Mutations in an antibody Fv modelled against a response regulatory domain

The binder covers a mostly helical patch on a response regulatory domain-containing protein from Intrasporangiaceae, along with neighboring loop and strand residues. The patch mixes nonpolar side chains with serines, a histidine and a few charges. All structures and binding effects here are model predictions, and experiments might show otherwise.

Target sequence, possibly one domain of the protein: MTALRSDPTPQGPDVVRVLVVDDVHILRIGLASLFSLEGDLELCGAAESGEQAVEVARRTHPDVVLMDIRMPGIGGVEATRRILQDLPTTQVVVLTGEPSVQGRRAALEAGAAAYIVKDAVPSTVLDAVRGVGRGRQPGIPR

Starting Fv: VH: DVQLQESGPGLVKPSQSLSLTCSVTGYSIKNIPLLNWIRQFPGNKLEWMGYIFIDGDTKYNPSLKNRVSITRDTSKNQFFLKLNSVTAEDTARYYCTRVESFYEYWGQGTLVTVSA VL: DIVMTQSQKFMSTSVGDRVSITCKASQNVGKFVAWYQQKPGQSPKLLIYSASKRFTGVPDRFTGSGSGTDFTLTINNMKSEDLADYFCQQQLKTPLTFGAGTKLELK

Structure prediction before any mutation:
Amino acid sequence: MTALRSDPTPQGPDVVRVLVVDDVHILRIGLASLFSLEGDLELCGAAESGEQAVEVARRTHPDVVLMDIRMPGIGGVEATRRILQDLPTTQVVVLTGEPSVQGRRAALEAGAAAYIVKDAVPSTVLDAVRGVGRGRQPGIPR
Amino acid sequence: DVQLQESGPGLVKPSQSLSLTCSVTGYSIKNIPLLNWIRQFPGNKLEWMGYIFIDGDTKYNPSLKNRVSITRDTSKNQFFLKLNSVTAEDTARYYCTRVESFYEYWGQGTLVTVSA
Amino acid sequence: DIVMTQSQKFMSTSVGDRVSITCKASQNVGKFVAWYQQKPGQSPKLLIYSASKRFTGVPDRFTGSGSGTDFTLTINNMKSEDLADYFCQQQLKTPLTFGAGTKLELK
């Protein structure tokens, strides 16, 4: 008999692999820097467009994608849809600087696991990534 | 304390390649999400040359017309700049930098003169 | 490429003055502008990021303002140690471009 989710294992924490996606250079680098300080989080890639995010996700197989919604080209909603179609075990957390009811609905319908405003303090972003990533990984209940 | 130090030949002949090393102490470069190379010309104009990201991805200033490459070696804790086919117009002080909202590191810069 | 223009190459000033240095972007860069100070013989140093936020250790006499295309660095109660070159930089997208700089000089 197998649990609905894998049971926690009595091991040290697994590392959550994160892909960050934002078309604004300094914001993308700031997010990357945020994760580089956390021993349980690993930045496995970065992208500056939805198209690049799909390509990088295929190559790196992230646990969590931190996805900006408003970008030129296909944008974050369509990128979310494509990534989850290719990598159904990957989770997407949307970050947006311009929250809207329409945007939230579109992100969730595309399969995003969370929707966060960019103005959130860094700990809110880290906690969301950990929560979403650990829900995908066996053995680390808190 | 984190320190960045540029090194390399101070004099390079035209048409040759310029190669510089950025040595990092006090911090593992595995944890540096992005390192830039920036140069400053006589007359003080600053030019961003490019960066290398933690995943190995690079971006370069198109003004350098594909003459530039940036690499790293995590076992040596070093970053590298190579600039091909140099001319006198490449004479500048070269810096390696990490500049973010919460982190700012600049090397002292190394002067490279391109002269026959 | 986004061009950053500092129209004043030199500014003459006196100790105690209020000095404003301007920077104009060729397109909307939001708030993603940094200001650097560079003294002779030194590396540039970050003063302001996100248009208006002071980097750690920067005295509060330095203030940044603006968004979109027009940005200003203001030095209140100018001190002799503030004589330097000042550069703006857009951080929205690569290539990361700098203004040509503004040099503060004594009258």
């Amino acid at each position: 008999m197998t649990a609905l989710r894998s049971d926690p294992t009595p091991q040290g924490p697994d590392v959550v692999r994160v892909l960050v996606v934002d078309d604004v250079h300094i914001l993308r680098i700031g997010l990357a820097s945020l994760f580089s300080l956390e021993g349980d989080l690993e930045l496995c890639g970065a992208a500056e467009s939805g198209e690049q995010a799909v390509e990088v996700a295929r190559r790196t197989h992230p646990d969590v994608v931190l996805m900006d919604i408003r970008m030129p080209g296909i944008g974050g909603v369509e990128a979310t849809r494509r990534i989850l179609q290719d990598l159904p075990t990957t989770q997407v957390v949307v970050l947006t600087g311009e929250p809207s009811v329409q945007g939230r609905r579109a992100a969730l319908e595309a399969g995003a696991a969370a929707y966060i405003v960019k103005d959130a303090v860094p700990s809110t972003v880290l906690d969301a990534v950990r929560g979403v990533g650990r829900g995908r990984q066996p053995g680390i209940p808190r | 304390d984190v320190q960045l130090q540029e090194s390399g030949p101070g004099l390079v002949k035209p048409s040759q390649s310029l190669s510089l090393t950025c040595s990092v102490t006090g911090y593992s470069i595995k944890n540096i999400p992005l390192l830039n190379w920036i140069r400053q010309f006589p007359g003080n104009k600053l030019e961003w040359m490019g960066y290398i990201f933690i995943d190995g991805d690079t971006k370069y200033n198109p003004s350098l017309k594909n003459r530039v490459s940036i690499t790293r070696d995590t076992s040596k804790n070093q970053f590298f700049l190579k600039l091909n086919s140099v001319t006198a117009e490449d004479t500048a002080r070269y810096y390696c930098t990490r500049v973010e909202s919460f982190y700012e590191y600049w090397g002292q810069g190394t002067l490279v003169t391109v002269s026959a | 490429d986004i061009v950053m223009t500092q129209s004043q190459k030199f500014m003459s000033t006196s100790v105690g003055d209020r000095v404003s240095i301007t920077c104009k972007a060729s397109q909307n860069v939001g708030k993603f502008v940094a200001w650097y100070q560079q003294k002779p013989g030194q590396s540039p140093k970050l003063l302001i990021y996100s248009a208006s936020k002071r980097f750690t250790g920067v005295p509060d006499r330095f203030t940044g303002s603006g968004s979109g295309t027009d940005f200003t660095l203001t030095i209140n109660n100018m001190k002799s140690e503030d004589l330097a070159d000042y550069f703006c930089q857009q951080q929205l997208k690569t290539p990361l471009t700098f203004g040509a700089g503004t040099k503060l000089e004594l009258k």

Residues are numbered sequentially along each chain rather than by an antibody scheme. Binder residues are marked heavy or light. Each step is made on, and compared with, the template, meaning the best design so far.

Step 1 introduces light Leu92Met and Leu96Thr, both in CDR-L3, and predicted affinity is about the same. Like the leucine, light Met92 rests against target Val24 and keeps a backbone-to-backbone hydrogen bond with target His25. Light Thr96 still meets His25, now joined by light Thr94. Heavy Asn31 loses its backbone hydrogen bond to target Ser36, and heavy Phe53 leaves target Ile29. These changes may roughly cancel, and the template stays.

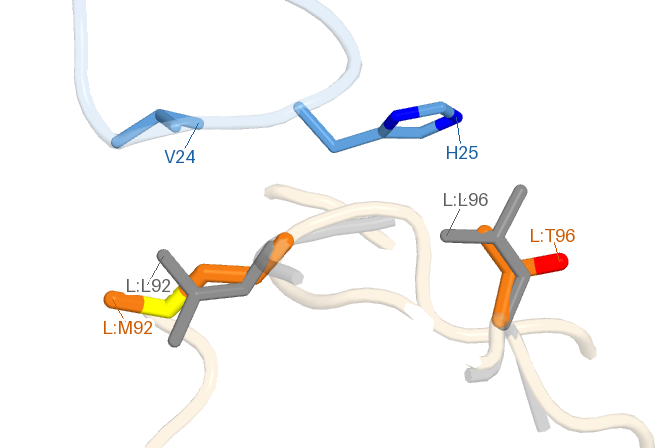
Light Leu92Met and Leu96Thr beside target Val24 and His25, with old side chains in gray, new ones in orange and target residues in blue. These views use one predicted model apiece and draw its polar contacts as dashes; the text counts only contacts that most of the models share.

Step 2, heavy Asn31His with heavy Arg98His, is disfavored by the calculation. In the template, these CDR-H1 and CDR-H3 residues hydrogen-bond to target Ser36 and Ser33, respectively. The histidines only graze target Ser36 and Ile29. Giving up both bonds with nothing in return is a plausible cause.

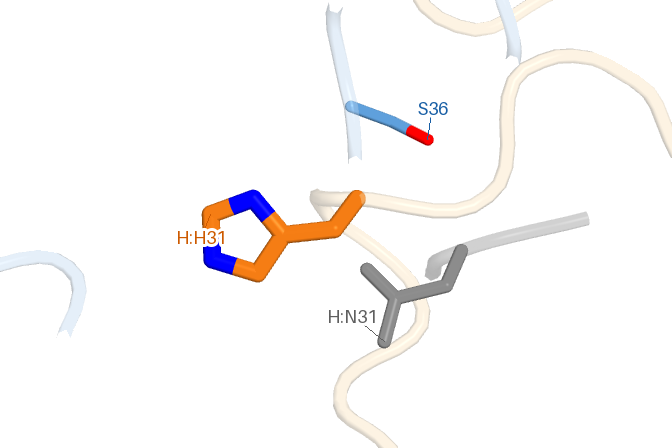
Heavy Asn31His next to target Ser36.

With heavy Leu34His and light Phe32Arg, step 3 is predicted to bind far worse. The variant has no reliable pose, so only the old contacts offer clues. Heavy Leu34 in CDR-H1 lies against target Ile29, while light Phe32 in CDR-L1 covers target Val24, Ile26 and Leu27. Polar or charged groups probably suit these greasy surfaces poorly, though either mutation could dominate.

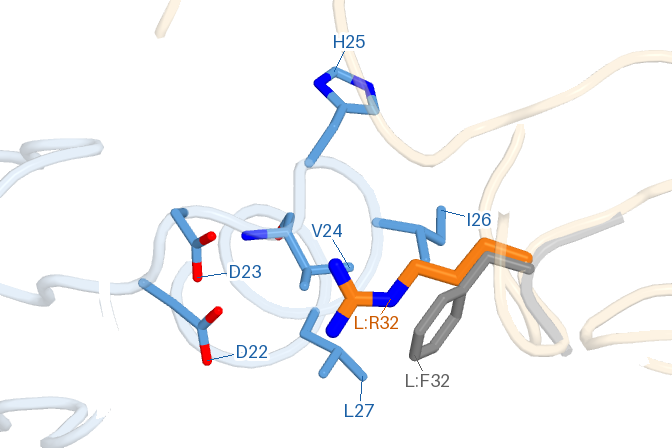
Light Phe32Arg near target Val24, Ile26 and Leu27, with the variant laid onto the template's pose.

Step 4 combines heavy Leu34Asp, light Phe32Leu and light Leu96Val, and predicted affinity is lower. Light Leu32 reaches only target Ile26, one of the three residues the ring covered. Heavy Asp34 still touches target Ile29, but brings a charge to a nonpolar neighbor. Light Val96 and Thr94 contact target His25, while heavy Arg98 loses its bond to target Ser33 and heavy Tyr103 leaves target Leu37. Reduced hydrophobic coverage may account for part of the decline.

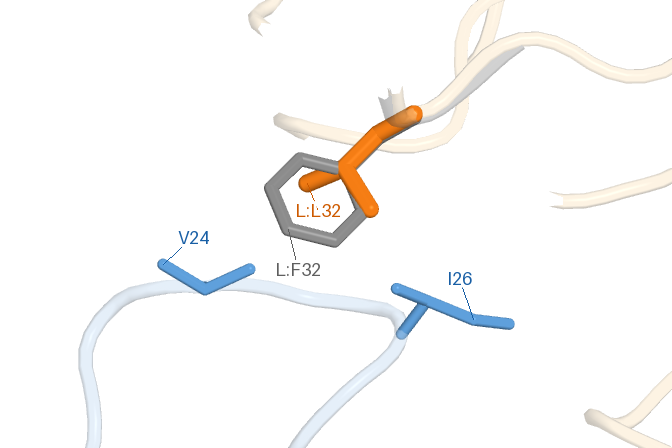
Light Phe32Leu beside target Val24 and Ile26, with the old binder laid onto the new pose.

Heavy Tyr51Trp and light Leu92Ile make up step 5, which is much less likely to bind, by the model. No trustworthy pose emerges. In the template, heavy Tyr51 in CDR-H2 and light Leu92 both engage target His25. A bulkier indole could crowd that site, or a branch close to the backbone could disturb CDR-L3, and this step alone cannot separate the two.

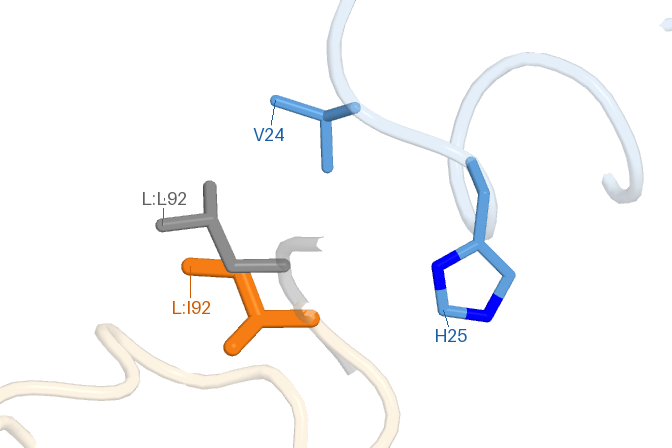
Light Leu92Ile beside target Val24 and His25.

Step 6 pairs heavy Tyr27Trp with light Gln91Ile and is strongly disfavored by the calculation. The model cannot place this variant with confidence. Heavy Tyr27 in CDR-H1 only brushes target Leu37, whereas light Gln91 in CDR-L3 both lies against target Ile26 and shares a backbone hydrogen bond with it. That closer involvement makes light position 91 the likelier cause, perhaps through a change in loop shape.

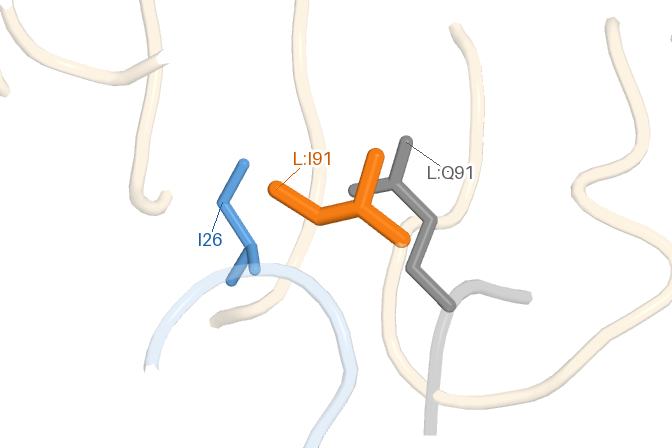
Light Gln91Ile next to target Ile26.

For step 7, heavy Pro33His and Tyr103Phe, predicted affinity is essentially unchanged. Heavy His33 in CDR-H1 adds target Ser36 to the proline's partners, Ala32 and Ser33, but heavy Phe103 in CDR-H3 lets go of target Leu37. Heavy Val99, Ser101 and Phe102 pick up target Ile29, Ser33 and Ile26, respectively. Meanwhile, heavy Asn31 and Arg98 lose their hydrogen bonds and heavy Ile54 leaves target Leu43. The exchange appears even, and the starting design remains the template.

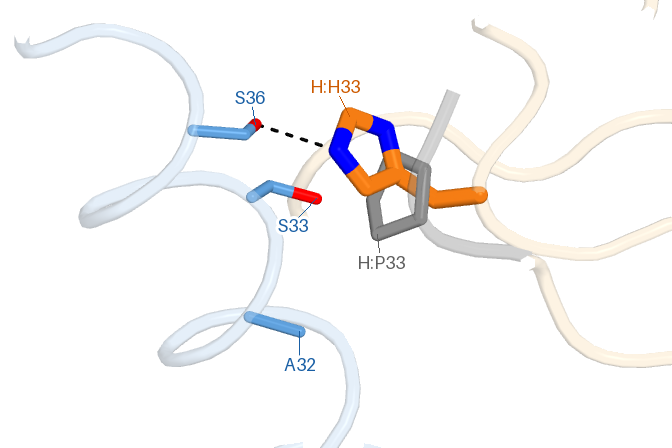
Heavy Pro33His beside target Ala32, Ser33 and Ser36.

Step 8 brings together heavy Phe53Ile, light Leu92Gly and light Leu96Tyr, and predicted affinity is far lower. No dependable pose is found. Heavy Phe53 in CDR-H2 bridges target Ile29 and Ala32 on the helix and Leu43 and Ala46 in strands, a span isoleucine may not match. Glycine also removes the side chain facing target Val24, and tyrosine adds bulk beside target His25. Any of these could contribute.

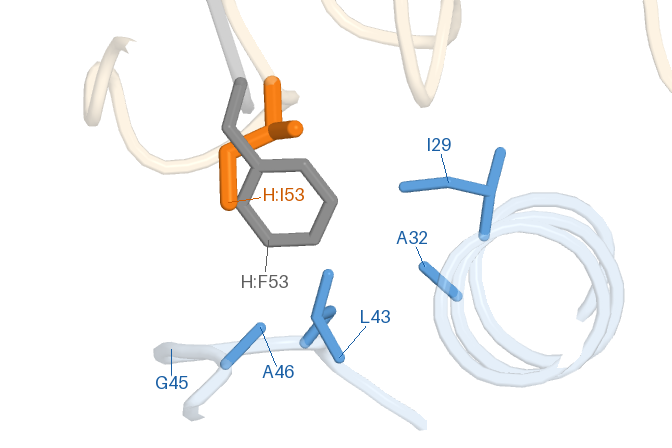
Heavy Phe53Ile among target Ile29, Ala32, Leu43, Gly45 and Ala46, with the variant laid onto the template's pose.

Step 9, light Phe32Tyr with light Leu96Val, is favored by the calculation. Tyrosine keeps the ring's contacts with target Val24, Ile26 and Leu27. Light Val96 stays on target His25, and light Thr94 joins it. That extra contact also appears in steps 1 and 4 without a net benefit, so the contacts do not fully explain the gain. The comparison with steps 3 and 4 does suggest that light position 32 prefers an aromatic ring. Both mutations enter the template.

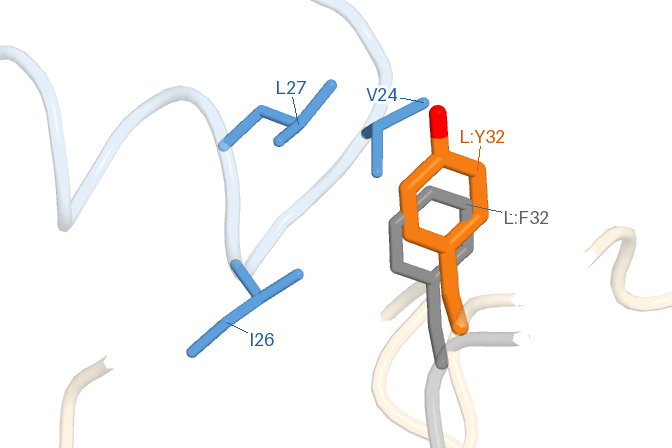
Light Phe32Tyr against target Val24, Ile26 and Leu27.

With heavy Tyr51Phe, heavy Ser101Phe and light Leu92Ile, step 10 is predicted to bind far better. Heavy Ser101 in CDR-H3 had no stable contact, whereas the phenylalanine lies across target Ser33, Leu34 and Leu37 and makes a backbone hydrogen bond to Ser33. The pose shifts, bringing heavy Val99 onto target Ile29 and heavy Phe102 onto target Ile26 and Leu27. Heavy Asn31 and Arg98 lose their hydrogen bonds, and heavy Glu100 leaves target Ile29. Heavy Phe51 and light Ile92 keep their predecessors' contacts.

Broader hydrophobic coverage by CDR-H3 is the likeliest explanation, although no mutation is isolated. Light Ile92 is accommodated here, which points toward heavy Trp51 as the difficulty in step 5. All three mutations are carried forward.

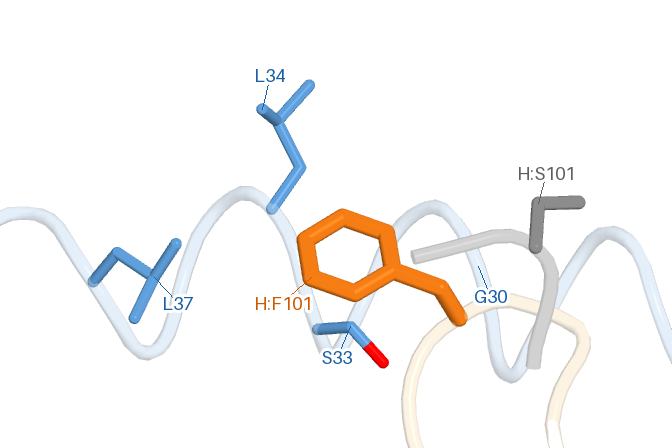
Heavy Ser101Phe beside target Gly30, Ser33, Leu34 and Leu37.

Step 11 makes heavy Asn31Lys and Val99Thr, and the calculation shows no clear preference. Heavy position 31 now only skims target Ser36 with either side chain. Threonine, close to valine in shape, preserves the contact with target Ile29. The template is kept.

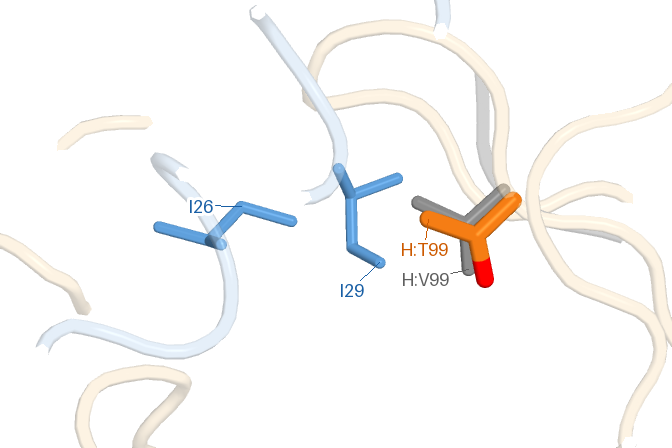
Heavy Val99Thr near target Ile26 and Ile29.

Heavy Ile54Gly and light Gln91His, in step 12, leave the Fv far less likely to bind, by the model. Its placement is uncertain. Heavy Ile54 only lightly touches target Ala32, Ser36 and Leu43, though glycine could loosen CDR-H2. As in step 6, light Gln91 is replaced and the pose is lost. The glutamine may help position the backbone against target Ile26, but neither step changes it alone.

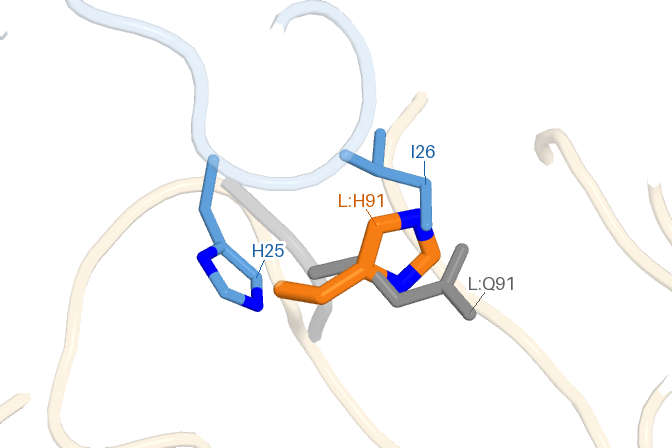
Light Gln91His beside target His25 and Ile26, with the variant laid onto the template's pose.

Step 13, heavy Phe101Trp with Phe102Val, is predicted to bind worse. The tryptophan keeps target Leu34 and the bond to Ser33, reaches target Gly30, Leu31 and Pro122, and adds a backbone bond with Gly30, but it gives up target Leu37. Heavy Val102 holds target Ile26 while losing Leu27, and heavy Pro33 leaves target Ala32. The new contacts apparently do not make up for those surrendered along the helix.

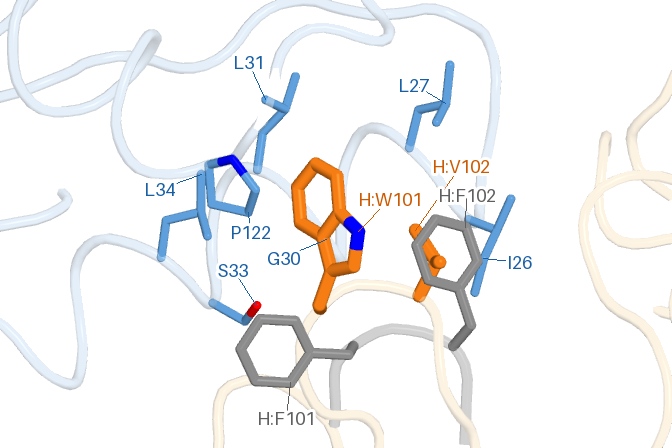
Heavy Phe101Trp and Phe102Val among target Ile26, Leu27, Gly30, Leu31, Ser33, Leu34 and Pro122.

In step 14, heavy Leu34Ala and Asp55Leu, predicted affinity is higher. Heavy Asp55 in CDR-H2 hardly reached the target's strand residues, whereas leucine settles against target Leu43 and Gly45, plausibly a better match for this nonpolar surface. Heavy Ala34 still contacts target Ile29, so a large side chain seems unnecessary there. The gain comes despite heavy Lys59 moving near the like-charged target Arg28. Both mutations are kept.

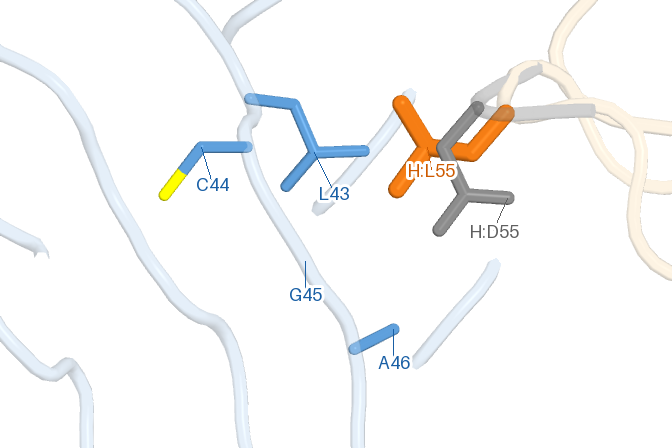
Heavy Asp55Leu beside target Leu43, Cys44, Gly45 and Ala46.

The design from step 14 is the best overall, with a confidently modelled interface and a predicted affinity far above that of the start. It carries heavy Leu34Ala, Tyr51Phe, Asp55Leu and Ser101Phe, and light Phe32Tyr, Leu92Ile and Leu96Val.

Final Fv: VH: DVQLQESGPGLVKPSQSLSLTCSVTGYSIKNIPALNWIRQFPGNKLEWMGFIFILGDTKYNPSLKNRVSITRDTSKNQFFLKLNSVTAEDTARYYCTRVEFFYEYWGQGTLVTVSA VL: DIVMTQSQKFMSTSVGDRVSITCKASQNVGKYVAWYQQKPGQSPKLLIYSASKRFTGVPDRFTGSGSGTDFTLTINNMKSEDLADYFCQQQIKTPVTFGAGTKLELK

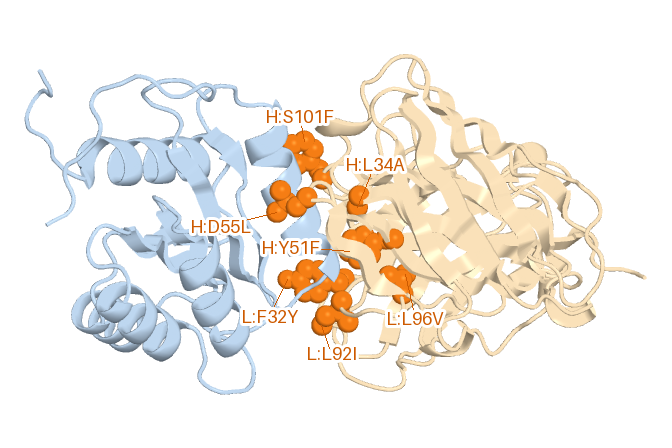
The whole final complex, with the target in pale blue, the binder in pale orange and side chains that differ from the start as orange spheres.

On this target, the predictions favor broad hydrophobic coverage of the helix and adjoining strands. Aromatic rings carry much of it: light Tyr32 on target Val24, Ile26 and Leu27, heavy Phe101 and Phe102 along the helix, heavy Phe51 on target His25, and heavy Phe53 between helix and strand. Heavy Leu55 extends the coverage over target Leu43 and Gly45, and small side chains at heavy positions 34 and 99 suffice against target Ile29. The favored designs also keep the backbone bonds from light Gln91 and position 92 to target Ile26 and His25, and the final one retains the starting salt bridge from heavy Lys59 to target Glu48.

Because the mutations come in groups, the cautions are inferences. The predictions argue against replacing light Gln91, removing the rings at light 32 or heavy 53 and 102, enlarging heavy 51 or 101 to tryptophan, and putting polar or charged groups at heavy 34 or a charge at light 32.